# Mutations in a nanobody designed against an eRF1 domain-containing protein

The target was an eRF1 domain-containing protein from Mesangiospermae.

Target sequence: MEIDQDSGKFFYGLNDTMNALEMGAIKILIIWEDLDMNRFVLKNSKTNGIVIKILNKEEEADKQNFEDLTNSADLEIQERMTLVEWLLDEYKKFGCSLEIVTDKSHEGSQFCEGFGGIGGILRYQLDVGLLDEDYSE

Starting nanobody, numbered sequentially along the chain: EVQLVESGGGQVETGGSLRLSCQASGSIDDILKMAWFRQRPGKEREFVATIGTISGIATYGSSVKGRFTISRDNAKSTVYLQMNSLKPEDTAVYYCYAVVLGGDSWGQGTQVTVSS

Predicted complex (target, then binder):
């Protein structure tokens, strides 16, 4: 695990990682092979619109995550796959390299337990505040 | 290359609603995130809302949170901004914005005018 290199800023957590990925800001994406996250492509039964959610097993069991709370429409599952499998297929679109970590080594176990099994190294210090007013440096 | 075309702007009274649309064309598979910005008279362009094409996570500027909703329709390559409880301070040119790898793309803008 090359987390402490000076060329980029380390970060972790699902929301920060997905935001950075969608900004094209990740140099190295680091993921635990057994990360408990599924990506759902859902279809709103009333509007036919597509809704994407990333849920762990506990959140997946909460039926409210499969309803549109504004109109009580069911959200019908169109696709379901682990986030790891989806990112293995798609990571090149985001311009990053991908590092898969197991919890079989001491370093991997620390990443999975200490950092939640998802994170990365920023490509460069970008001003992400342009797309998120809560972010500041 | 990605081209963005906004529509749905217009004039509305305080408390009213408008729905903006942004249709993307071109290399739409290269889009990582879509957003709405606005430029109020005499002000710099400011963030309004964004939605991730991959995660589906939406984020809002503090001045519009709770009143505006961003959504998307993947089948039509379209992003929407539902604007409710409009105030005169929301009067602005609203721009669609897309993050693509290695760059960005802006729409031409659509005028929203909220009269008192």
């Amino acid at each position: 695990m090359e987390i402490d290199q000076d060329s980029g800023k380390f970060f972790y957590g699902l929301n920060d990682t997905m935001n950075a990925l969608e900004m094209g800001a990740i140099k190295i994406l680091i993921i635990w092979e057994d990360l408990d996250m599924n990506r759902f492509v859902l279809k709103n039964s009333k509007t036919n619109g597509i809704v994407i959610k990333i849920l762990n097993k506990e959140e997946e069991a909460d039926k409210q995550n499969f309803e549109d709370l504004t109109n009580s429409a069911d959200l019908e599952i169109q696709e379901r796959m682990t986030l790891v499998e989806w990112l293995l297929d798609e990571y090149k679109k985001f311009g990053c390299s991908l590092e898969i970590v197991t919890d079989k080594s001491h370093e991997g176990s620390q990443f999975c337990e200490g950092f939640g099994g998802i994170g990365g190294i920023l490509r460069y210090q970008l001003d992400v505040g342009l797309l998120d007013e809560d972010y500041s440096e | 290359e990605v081209q963005l075309v906004e529509s749905g702007g217009g004039q509305v009274e305080t408390g009213g609603s408008l729905r903006l649309s942004c249709q993307a064309s071109g290399s739409i598979d290269d889009i990582l995130k879509m957003a709405w910005f606005r430029q109020r008279p005499g002000k710099e362009r400011e963030f309004v809302a964004t939605i991730g094409t991959i995660s589906g996570i939406a984020t809002y500027g503090s001045s519009v949170k709770g009143r505006f909703t961003i959504s998307r329709d993947n089948a039509k390559s379209t992003v929407y901004l539902q604007m409710n409880s409009l105030k005169p301070e929301d009067t602005a040119v609203y721009y669609c914005y897309a993050v693509v790898l290695g760059g960005d793309s802006w729409g031409q803008g659509t005028q929203v005018t909220v009269s008192s």

All structures and effects on binding described here were computed rather than measured.

## Y97D and L101Y

In the binder's CDR3, Y97 lay against target L131, and L101 against target F94 and G95. Relative to the starting design, Y97D/L101Y was predicted to bind worse. No reliable pose emerged. A charge beside a leucine or a bulkier ring near F94 could each have been responsible.

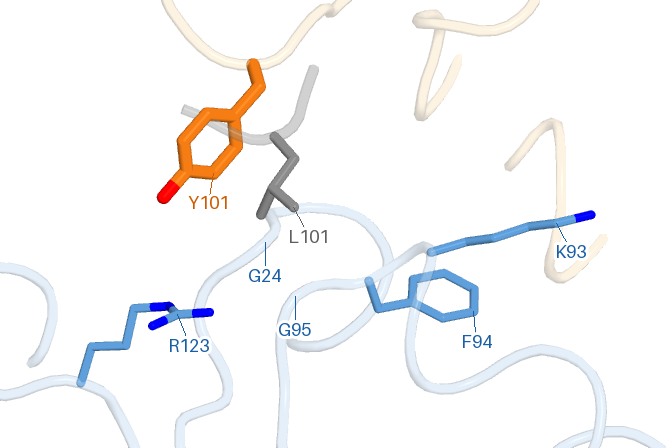
L101Y, with the old side chain in gray, the new one in orange and target G24, K93, F94, G95 and R123 in blue. In every panel, a dashed line is a polar contact in that particular model; the discussion ignores those that don't recur across predictions.

## L32Q

Binder L32, in CDR1, rested against target helix residues E22, K93 and F94. L32Q greatly decreased predicted affinity, and the complex could not be modelled with confidence. A polar amide was probably a poor substitute for leucine against the F94 ring.

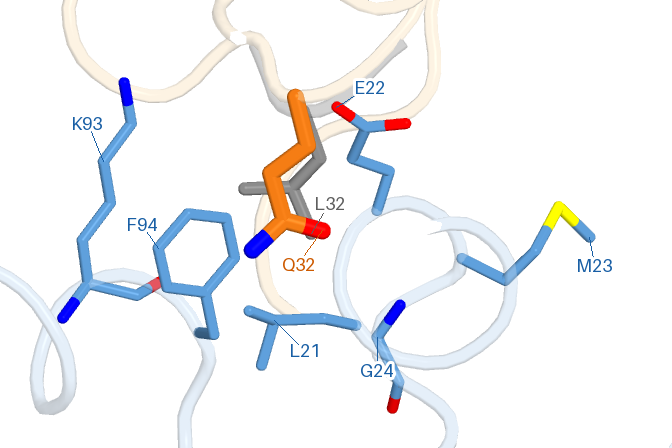
L32Q superimposed on the earlier pose, with target L21, E22, M23, G24, K93 and F94.

## G52E

Binder G52, in CDR2, only grazed target E22. The computed affinity of G52E came out far behind that of the starting design. No dependable pose was found. Glutamate may have crowded a space that suited glycine, while also bringing like charges together.

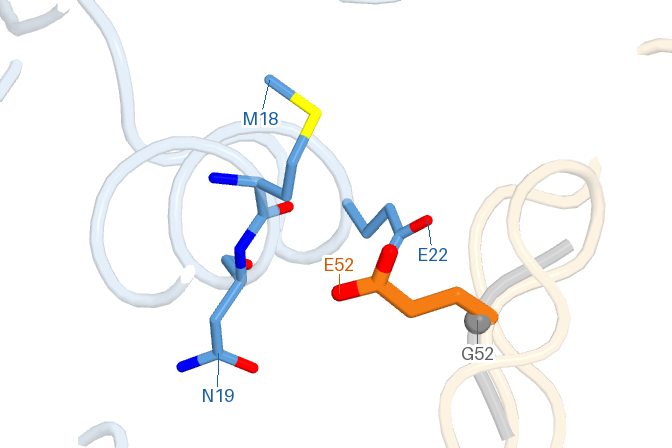
G52E superimposed on the earlier pose, with target M18, N19 and E22.

## G52R

G52R replaced the same glycine, beside target E22, with a positive residue. This variant was predicted to be strongly affinity-lowering, and its placement was uncertain. Because both charges fared badly, limited room or a need for glycine's backbone flexibility seemed a likelier cause than electrostatics.

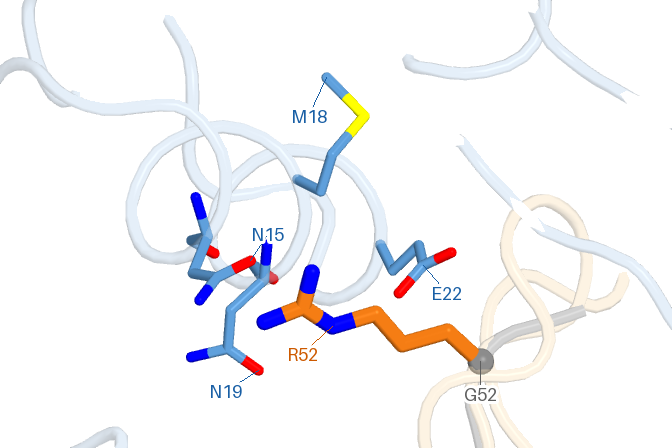
G52R superimposed on the earlier pose, with target N15, M18, N19 and E22.

## D104S

Binder D104, in CDR3, had no consistent contact with the target. Incorporating D104S boosted predicted affinity, and the variant became the current lead.

Serine made no lasting contact either, but the pose shifted. Binder I54 gained packing against target K93, binder S55 a backbone hydrogen bond to R39, and binder I57 packing against I52. Binder K33 lost its hydrogen bond to target N19, and binder I54 lost its packing and backbone hydrogen bond with E22. The benefit was presumably indirect.

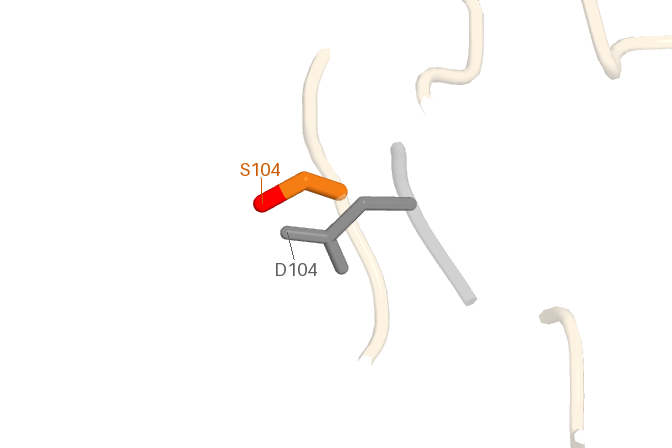
D104S, with no target residue near enough to be drawn.

## S55T and G56W

In CDR2, binder S55 hydrogen-bonded to target E22 and made a backbone hydrogen bond to R39, while binder G56 lightly touched target R39 and I52. Relative to the current lead, S55T/G56W was predicted to bind better, and both mutations were kept.

T55 preserved both bonds and added packing against target E22, W86 and F94, while W56 lay against target V41 and I52. Binder F47 gained contact with target D134 and Y135, and binder I57 lost contact with the target's I54. The added methyl group and indole ring probably buried more nonpolar surface, although their contributions were not separated.

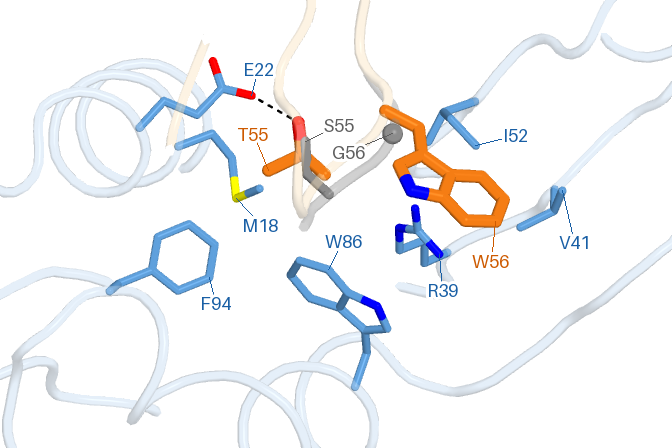
S55T and G56W, with target M18, E22, R39, V41, I52, W86 and F94.

## I54V and T55I

Binder I54 packed against target W86, K93 and F94, and binder T55 engaged E22, R39, W86 and F94. Together, I54V and T55I sharply decreased modelled affinity, leaving no credible pose. Valine shortened a hydrophobic side chain, and isoleucine removed the hydroxyl that probably bonded to E22.

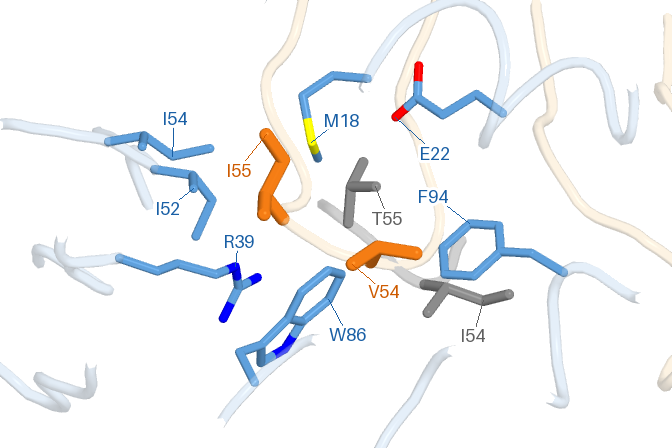
I54V and T55I superimposed on the earlier pose, with target M18, E22, R39, I52, I54, W86 and F94.

## A58I and V99T

Binder A58, in CDR2, had no stable target contact, whereas V99, in CDR3, lay against target M23. The predicted affinity of A58I/V99T came out ahead, making it the current lead.

I58 only brushed target I50. T99 kept the M23 contact and added a hydrogen bond to the backbone of target E22. Binder L101 regained packing against target F94 and G95, while binder K33 lost a salt bridge to E22 and binder F47 left D134 and Y135. Threonine, similar to valine in shape but carrying a hydroxyl, offered a plausible explanation, though neither mutation was tested alone.

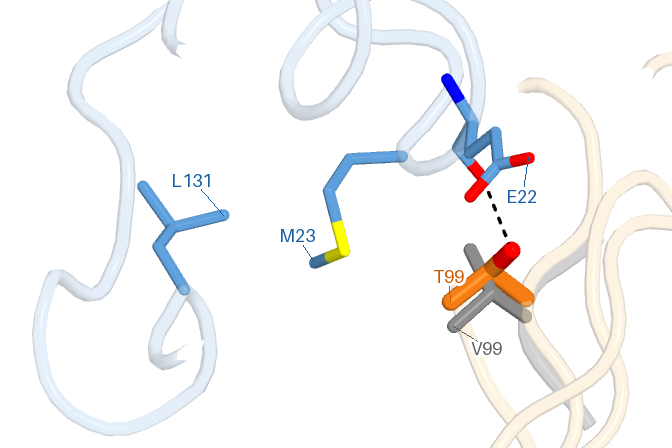
V99T, with target E22, M23 and L131.

## K33P and Y97L

Binder K33, in CDR1, leaned on target E22, and binder Y97 now only skimmed M23. K33P/Y97L was predicted to be severely affinity-lowering, with no well-defined complex. Proline may have distorted the backbone next to binder L32, but losing the tyrosine ring could also have mattered.

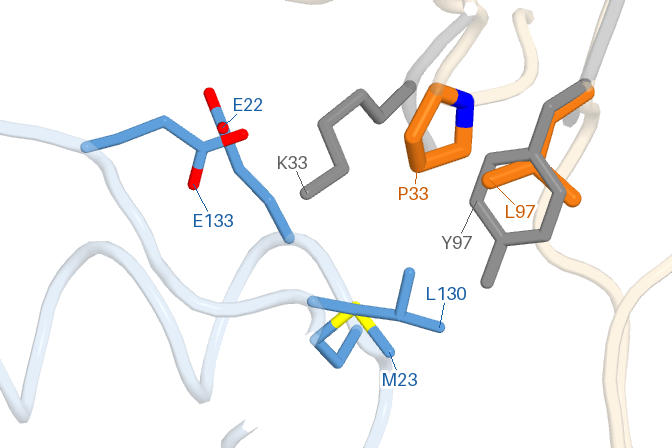
K33P and Y97L superimposed on the earlier pose, with target E22, M23, L130 and E133.

## L32F and T99Y

Binder L32 contacted target E22 and F94, while binder T99 bonded to the E22 backbone and touched M23. Incorporating L32F and T99Y greatly reduced computed affinity, and the pose was unreliable. Either aromatic ring may have been too large for its site, and tyrosine was unlikely to reproduce threonine's short-reach hydrogen bond.

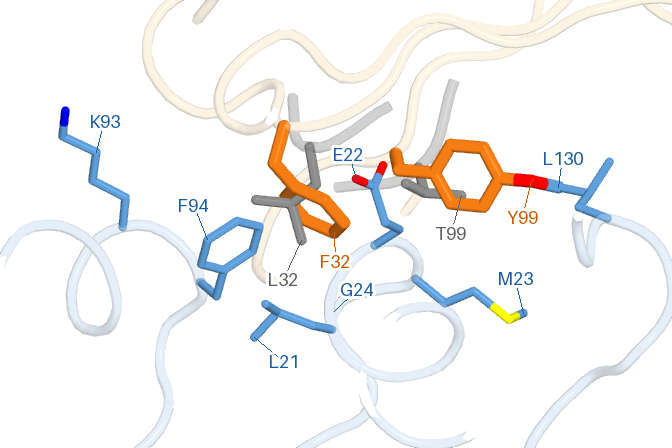
L32F and T99Y, with target L21, E22, M23, G24, K93, F94 and L130.

## S104E

Binder S104 made no persistent target contact. Relative to the current lead, S104E was predicted to bind about the same and was not kept. Glutamate likewise found no partner, and binder L101 lost contact with target G95. Since restoring a negative charge had no clear cost, charge removal alone probably did not explain D104S.

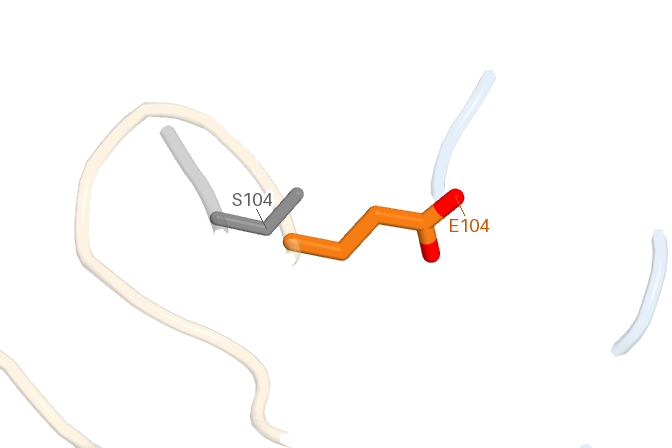
S104E, with no target residue near enough to be drawn.

## I54V and I57V

Binder I54 sat against target W86, K93 and F94, and binder I57 against the target strand residue I52. I54V/I57V decreased predicted affinity. Both valines kept the same partners, so the contacts alone did not explain the loss. Removing a carbon from each side chain may have loosened packing at one or both sites.

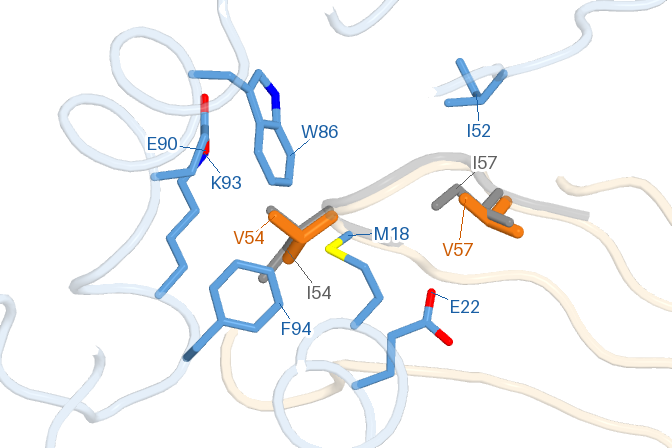
I54V and I57V, with target M18, E22, I52, W86, E90, K93 and F94.

## V100A

Binder V100, in CDR3, made only marginal contact with target M23. The modelled affinity of V100A came out ahead, and this variant became the current lead. Alanine had no regular target contact, and binder L101 lost its packing against target G95. These contacts did not account for the gain, which may have reflected a change in loop conformation.

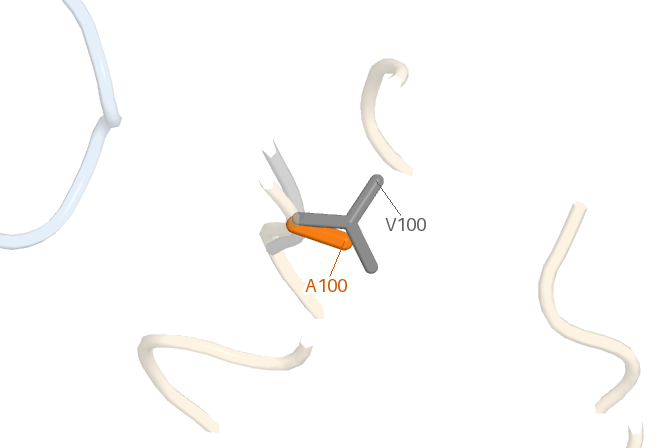
V100A, with no target residue near enough to be drawn.

## L32A and I57L

Binder L32 lay against target E22 and F94, and binder I57 against I52. L32A/I57L was predicted to be strongly affinity-lowering and could not be placed reliably. Alanine probably left a gap beside F94, although the altered branching at position 57 may have contributed.

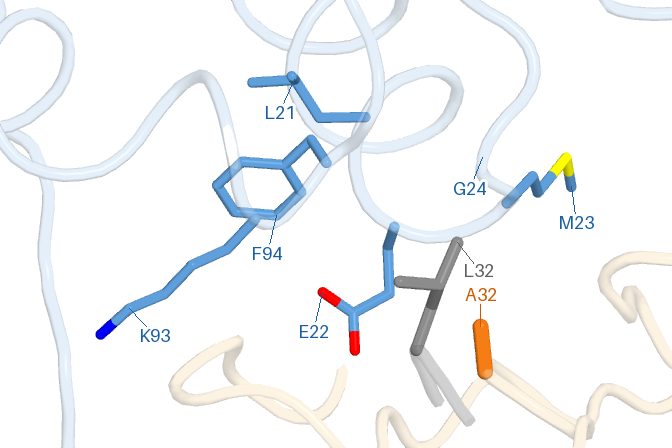
L32A, with target L21, E22, M23, G24, K93 and F94.

## L32I and L101M

Binder L32 and L101 both touched target F94, with L32 also meeting E22. Incorporating L32I and L101M reduced expected affinity by a large margin, and no trustworthy pose resulted. Both replacements were hydrophobic and close to leucine in size, suggesting that exact shape mattered at one or both positions.

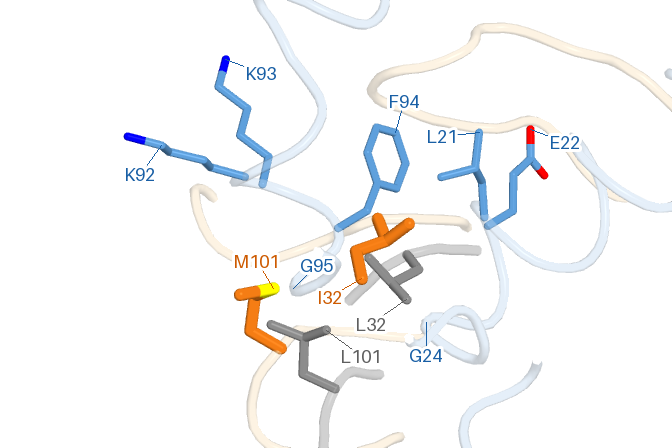
L32I and L101M, with target L21, E22, G24, K92, K93, F94 and G95.

## Final design: S55T, G56W, A58I, V99T, V100A and D104S

The best design carried these six mutations. It was predicted to bind far better than the starting nanobody, with a confidently modelled interface.

Final sequence: EVQLVESGGGQVETGGSLRLSCQASGSIDDILKMAWFRQRPGKEREFVATIGTITWIITYGSSVKGRFTISRDNAKSTVYLQMNSLKPEDTAVYYCYATALGGSSWGQGTQVTVSS

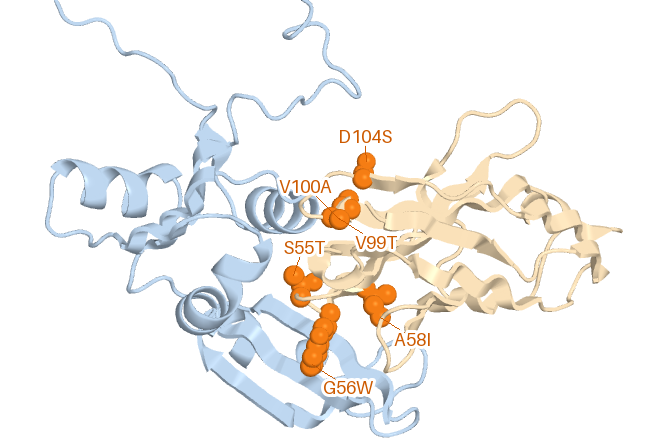
The final complex, with the target in pale blue, the binder in pale orange and side chains that differ from the start as orange spheres.

## What the predictions favored

The predictions favored close hydrophobic packing on the target's helical patch of W86, K93 and F94, supplied by binder L32, I54, T55 and L101. Binder W56 and I57 extended this nonpolar surface to target I52 on a strand. Near target E22, small hydroxyl-bearing side chains were favored. Binder T55 hydrogen-bonded to E22 and made a backbone hydrogen bond to R39, while binder T99 bonded to the E22 backbone and packed against M23. Binder K33 also rested against E22.

The clearest changes to avoid were glutamine at binder position 32 and large charged residues in place of G52. Every variant that replaced L32 was predicted to bind far worse, although most carried a second mutation. Paired mutations also argued, less directly, against shortening binder I54 or I57, removing the T55 hydroxyl, enlarging T99, placing proline at 33, or replacing Y97 or L101. Outside the direct contacts, the predictions favored alanine over valine at 100 and serine over aspartate at 104, for reasons that remained unclear.